Substitutions in a minibinder against maize BUNDLE SHEATH DEFECTIVE 2

Target, from the chloroplastic protein BUNDLE SHEATH DEFECTIVE 2 of Zea mays: ATENDQSAKKHQKVKSILCQDCEGNGAIVCTKCEGNGVNSVDYFEGRFKAGSLCWLCRGKREILCGNCNGAGFLGGFLSTFDETAQ

Starting minibinder, 94 residues: SSYMVRIMMRLARRLVRAAERGDLERIHEILQMLIHSMDQASPEEMREFKRLLRRQGLYDRFIEIKERLSKGDEEAKDLAEQVGYVLEMLEAVQ

The site on the target comprised loops and short strands. Binder helix 2 lay across target Ile28, Trp55, Leu56, Ile63 and Leu64, while helix 5 met target Phe44, Phe48 and Trp55 and the positively charged Lys32, Arg47 and Arg58. Helix 1 touched target Asn67. All structures and binding outcomes described here were computed rather than measured. Each trial was compared with the parent sequence, meaning the best design up to that point.

Trial 1 made the substitutions E81Y and Q82M in helix 5. Binder Glu81 had rested against target Phe44, Arg47 and Phe48, and binder Gln82 against target Trp55, hydrogen-bonding to its backbone. With this pair, the binder was predicted to bind far more avidly, and it became the parent sequence. Tyr81 and Met82 kept the same neighbours, without the hydrogen bond. An aromatic ring and a flexible nonpolar chain probably suited this aromatic surface better, although their shares could not be separated.

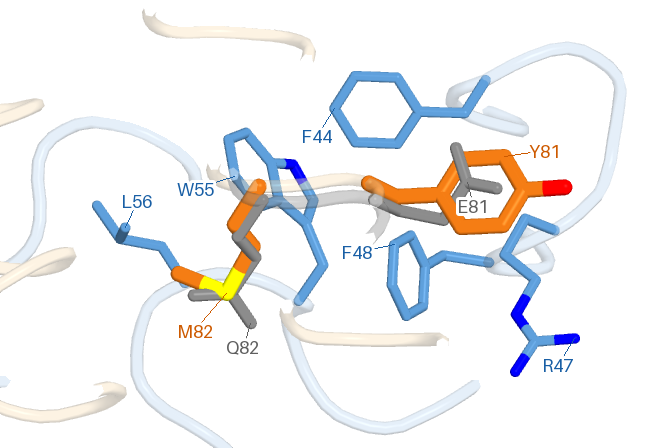
E81Y and Q82M beside target Phe44, Arg47, Phe48 and Trp55, with old side chains gray, new ones orange and target residues blue. Only one of the repeated predictions is pictured each time, with dashes for its possible hydrogen bonds; the text goes by what most predictions agree on, which may be fewer bonds.

Trial 2 introduced L31I and Q32R in helix 2. Binder Leu31 had grazed target Leu56, while binder Gln32 had contacted target Leu56 and Ile63 and hydrogen-bonded to the Leu56 backbone. Relative to the parent sequence, these made a far poorer predicted binder and were dropped. Ile31 had no stable contact. Arg32 kept the packing but lost the hydrogen bond and sat near target Lys60, suggesting a cost from charge repulsion as well.

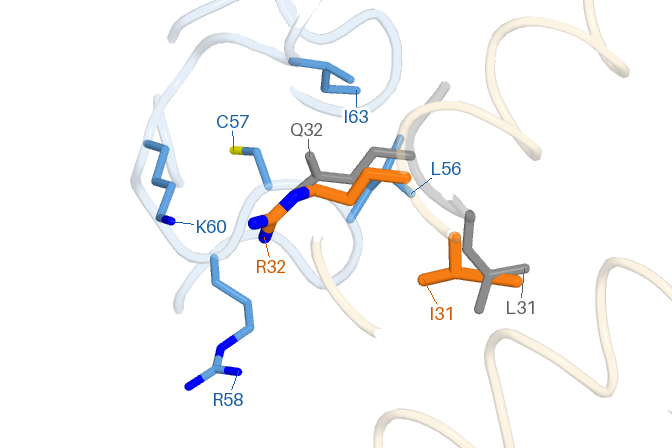
Q32R and L31I with target Leu56, Lys60 and Ile63.

Trial 3 combined R10T in helix 1 with Q32I, again replacing the glutamine at target Leu56. Binder Arg10 had bonded to the backbone of target Asn67 and formed a salt bridge with target Asp82. Predicted binding was greatly diminished, and the parent sequence stayed. The complex could not be modelled reliably, leaving the new contacts unknown. Isoleucine has no hydrogen-bonding side chain, so both replacements of Gln32 were consistent with a need for its amide.

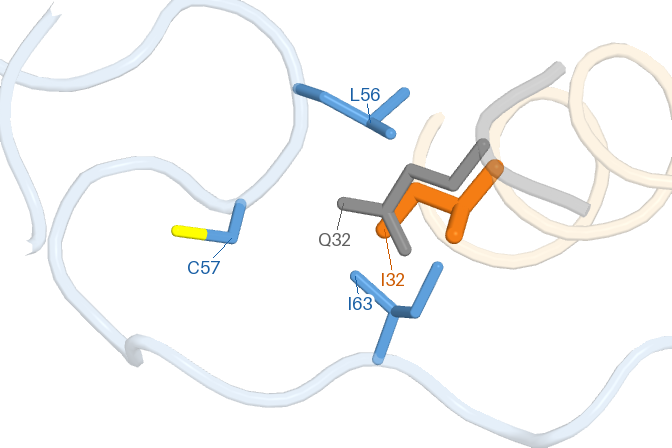
Q32I with target Leu56, Cys57 and Ile63.

Trial 4 tested M33Y in helix 2 and Y85W in helix 5. Binder Met33 had covered target Leu64, Cys65 and Gly66; binder Tyr85 had touched target Phe44 and Trp55 and hydrogen-bonded to target Lys32. The pair amounted to a slight downgrade in predicted binding and was not kept. Tyr33 left target Leu64, reached Ile28 and bonded to Asp21, while Trp85 added target Tyr43 but lost the Lys32 bond. The added contacts apparently did not quite repay the losses.

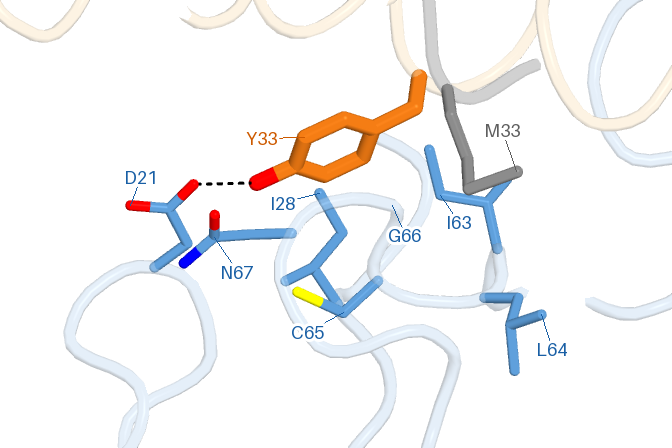
M33Y with target Asp21, Ile28, Leu64, Cys65 and Gly66.

Trial 5 paired R17F in helix 1 with Y81E. Binder Arg17 had only brushed target Ala85 and Gln86, whereas binder Tyr81 had lain against target Phe44, Arg47 and Phe48. With these substitutions, the binder was expected to bind less avidly, and the parent sequence stood. Phe17 made no lasting contact. Glu81 met the same residues as the tyrosine, but presumably matched the target's rings less well.

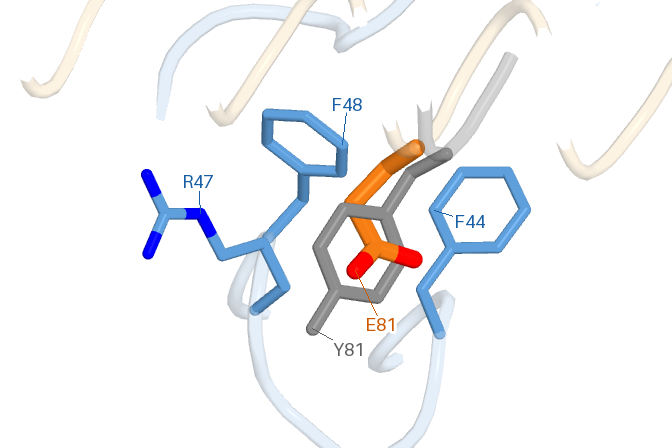
Y81E with target Phe44, Arg47 and Phe48.

Trial 6 made R10N and R17Y, replacing the helix 1 arginines that had reached target Asn67 and Asp82 and skimmed the target's C-terminus. The result was an equivalent predicted binder, which was not adopted. Neither new residue held a contact, while binder Arg14 gained a hydrogen bond to target Asn69. The Arg10 salt bridge therefore seemed dispensable.

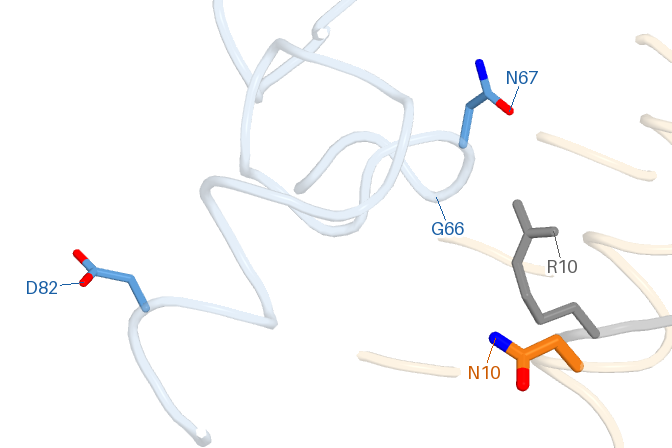
R10N with target Gly66, Asn67 and Asp82.

Trial 7 combined R14Q in helix 1 with Y81A at the target's aromatic patch. Binder Arg14 had hydrogen-bonded to the backbone of target Asp82 and Ala85. Modelled binding was diminished, and the mutant was set aside. Gln14 bonded instead to the backbone of target Gln86, and Ala81 touched target Phe44 and Phe48 but no longer Arg47. A methyl group probably covered too little of the patch, although R14Q may have contributed.

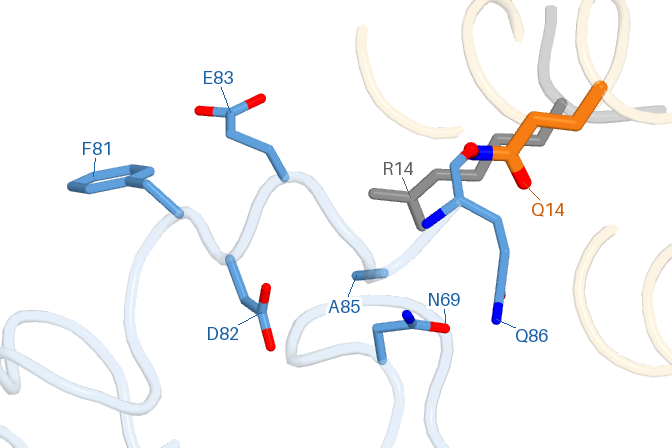
R14Q with target Asp82, Ala85 and Gln86.

Trial 8 introduced R26K in helix 2 and Y81F at the same patch. Binder Arg26 had touched target Gln86 and bonded to its backbone. The pair was neutral for predicted binding, and the parent sequence remained. Lys26 lost that contact, while binder Phe81 retained target Phe44, Arg47 and Phe48. This suggested that the ring of Tyr81 mattered more than its hydroxyl.

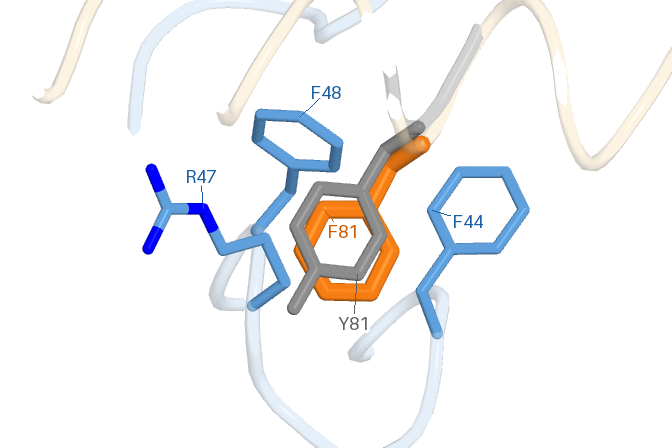
Y81F with target Phe44, Arg47 and Phe48.

Trial 9 tested R17E and R26K, at two binder arginines that had lain by target Gln86. With both, the binder was predicted to bind much as before, and neither was carried forward. The new side chains made no steady contacts, and binder Arg6 gained a salt bridge to target Asp82. Tolerance of even a charge reversal implied that position 17 contributed little.

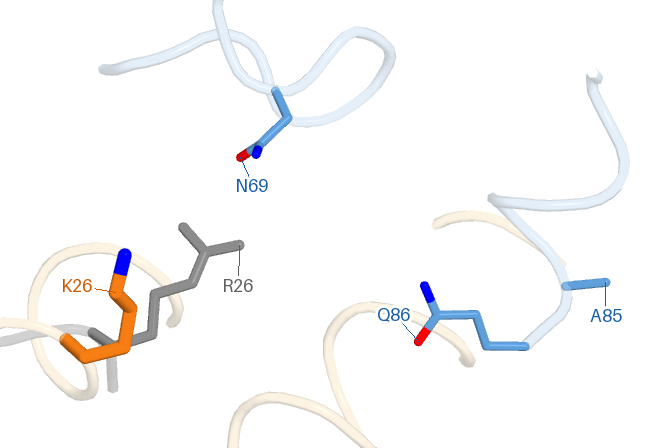
R26K with target Asn69, Ala85 and Gln86.

Trial 10 made L11E in helix 1 and R26S. Binder Leu11 had lightly touched target Gly66, and binder Arg26 had bonded to target Gln86. Relative to the parent sequence, the mutant was a slightly poorer predicted binder and was discarded. Neither replacement engaged the target, and binder Tyr3 and Met33 lost contact with target Asn67 and Cys65, respectively. A charge in place of leucine may have unsettled packing along this loop.

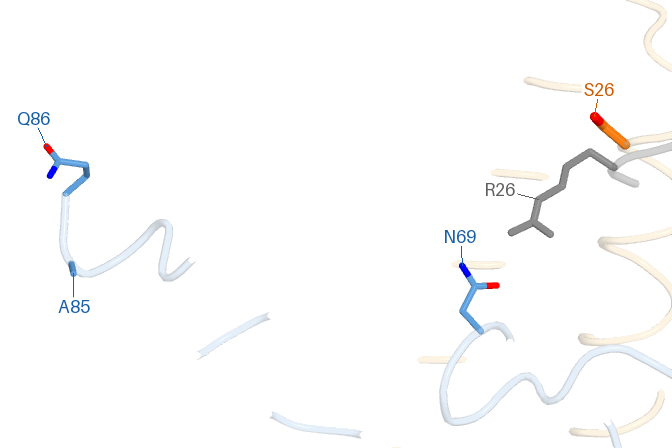
R26S with target Asn69, Ala85 and Gln86.

Trial 11 combined Y3K in helix 1 with H28Y in helix 2. Binder Tyr3 had hydrogen-bonded to target Asp21 and Asn67, and binder His28 to target Arg58 and the Leu56 backbone. Predicted binding was slightly enhanced, and this mutant became the parent sequence. Lys3 formed a salt bridge with target Asp21, while Tyr28 lay against target Arg58 and bonded to the backbone of Leu56 and Cys57. Either the charge pairing or the tyrosine's longer reach could explain the gain.

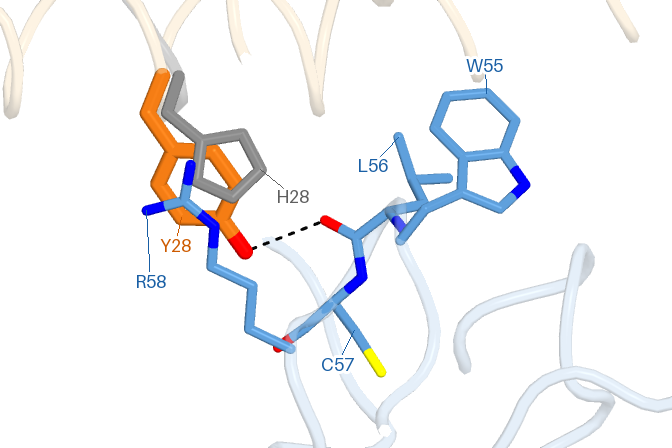
H28Y with target Leu56, Cys57 and Arg58.

Trial 12 introduced R21A in helix 1 and D39E in helix 2. Binder Arg21 had made no stable contact, and binder Asp39 had formed a salt bridge with target Lys32. The pair was neutral for computed binding and was not retained. Ala21 stayed clear of the target; Glu39 kept the bridge and added a hydrogen bond to target Thr31. Losses elsewhere, including the salt bridge from binder Lys3, may have offset that addition.

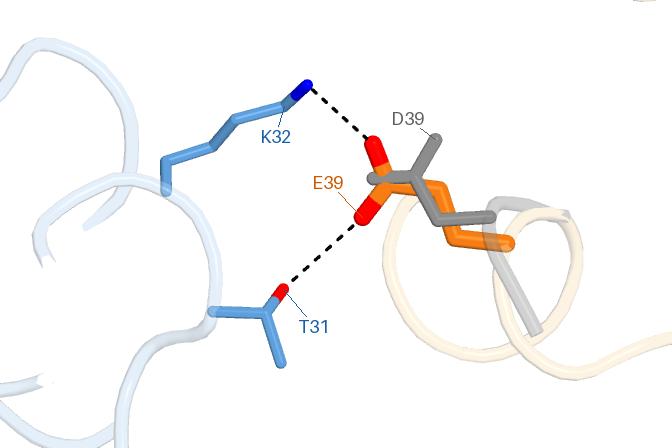
D39E with target Thr31 and Lys32.

Trial 13 paired R14Q with S37E in helix 2. Binder Arg14 had bonded to the backbone of target Ala85, while binder Ser37 had lacked a steady partner. With these, the binder was predicted to bind slightly more avidly, and both entered the parent sequence. Gln14 merely grazed target Asp82, and Glu37 sat near the similarly charged target Asp21. The contacts did not explain the improvement.

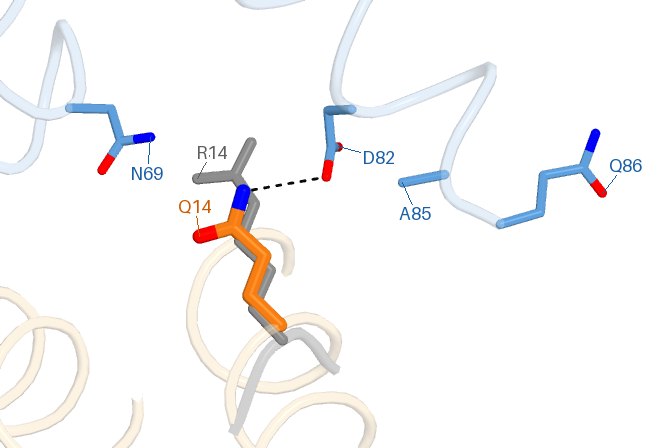
R14Q with target Asn69, Asp82 and Ala85.

Trial 14 tested D78N and Y85V in helix 5. Binder Asp78 had formed a salt bridge with target Arg47 and touched Phe48; binder Tyr85 had contacted target Lys32, Phe44 and Trp55. These made a far poorer predicted binder than the parent sequence, which was kept. Asn78 held only a hydrogen bond to target Arg47, Val85 no longer reached target Lys32, and binder Glu74 also lost its hold on Arg47. Weaker pairing with both positive residues was a likely cause, though neither substitution was tested alone.

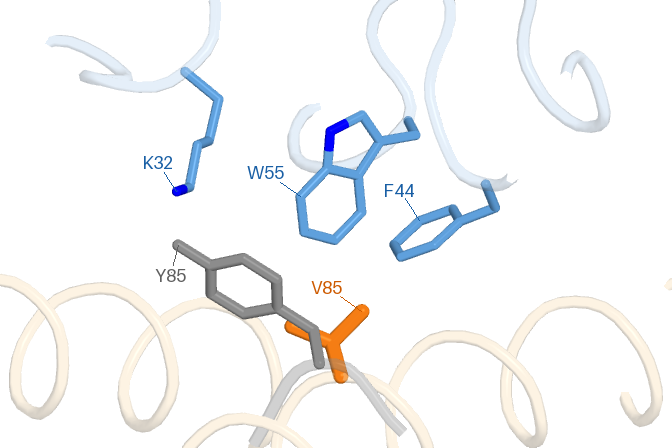
Y85V with target Lys32, Phe44 and Trp55.

Trial 15 made I7Y in helix 1 and E75D in helix 5. Binder Ile7 had rested on target Asn67, and binder Glu75 had by then only skimmed target Arg58. The pair was a downgrade to predicted binding and was dropped. Tyr7 moved to target Gly66, bonding to its backbone, and Asp75 made no lasting contact. Binder Glu29 and Met33 both lost target Leu64, so the bulky ring may have displaced neighbouring packing.

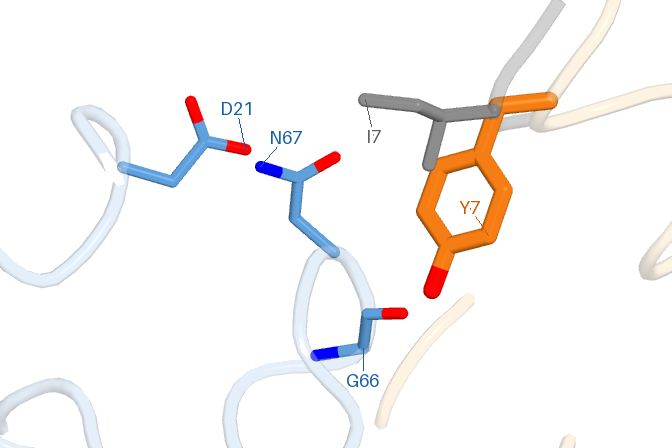
I7Y with target Asp21, Gly66 and Asn67.

Trial 16 combined R17G and Y81D. Binder Arg17 had brushed target Gln86, and binder Tyr81 had covered target Phe44, Arg47 and Phe48. With this pair, the binder was expected to bind less avidly, and the parent sequence stood. Gly17 had no stable contact. Asp81 gained a salt bridge to target Arg47 but lost Phe48, while binder Glu74 lost its own bridge to Arg47. Charge again seemed a poor replacement for a ring, although glycine may also have loosened helix 1.

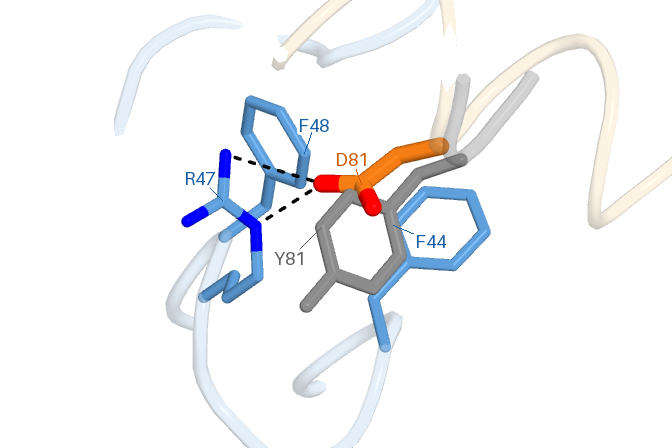
Y81D with target Phe44, Arg47 and Phe48.

Trial 17 introduced E29K and D39E in helix 2. Binder Glu29 had lain against target Leu64, and binder Asp39 had paired with target Lys32. Predicted binding was slightly enhanced, and both substitutions were kept. Lys29 and Glu39 retained the same partners, so the contacts offered no clear reason. The neutral result of trial 12 hinted at a role for Lys29, but that trial had a different parent sequence and partner substitution.

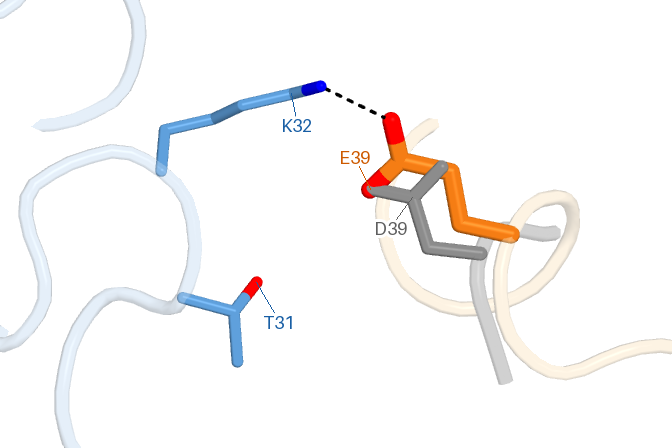
D39E beside target Thr31 and Lys32.

The best design overall carried Y3K, R14Q, H28Y, E29K, S37E, D39E, E81Y and Q82M, and was predicted to bind far better than the starting design. Its sequence was: SSKMVRIMMRLARQLVRAAERGDLERIYKILQMLIHEMEQASPEEMREFKRLLRRQGLYDRFIEIKERLSKGDEEAKDLAYMVGYVLEMLEAVQ

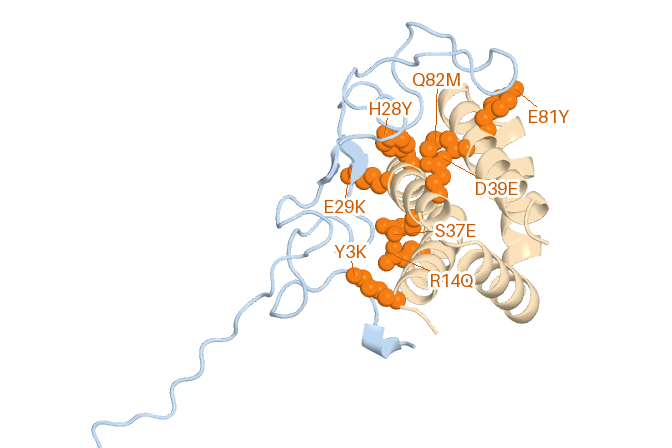
The whole final complex, with the target pale blue, the binder pale orange and side chains that differ from the start as orange spheres.

Taken together, the predictions favored an interface carried by binder helices 2 and 5. In helix 5, they favored tyrosine or phenylalanine at position 81 against target Phe44, Arg47 and Phe48, accompanied by Met82 on target Trp55. Around these, the favored design kept acidic Glu74 and Asp78 for target Arg47, with Tyr85 and an acid at position 39 for target Lys32. In helix 2, the preference was for Gln32 bonding to the target backbone and Met33 lying on target Leu64. Smaller predicted gains came in pairs: Lys3 with Tyr28, Gln14 with Glu37, and Lys29 with Glu39. Binder positions 10, 17 and 26, near the target's C-terminal tail, appeared tolerant of some changes.

Although every substitution was tested alongside another, the predictions argued against small or acidic residues at binder position 81, arginine or isoleucine at 32, and removing Asp78 and Tyr85 together. They also disfavored designs with tyrosine at 7 or, slightly, at 33, where a new hydrogen bond came with lost packing on target Leu64.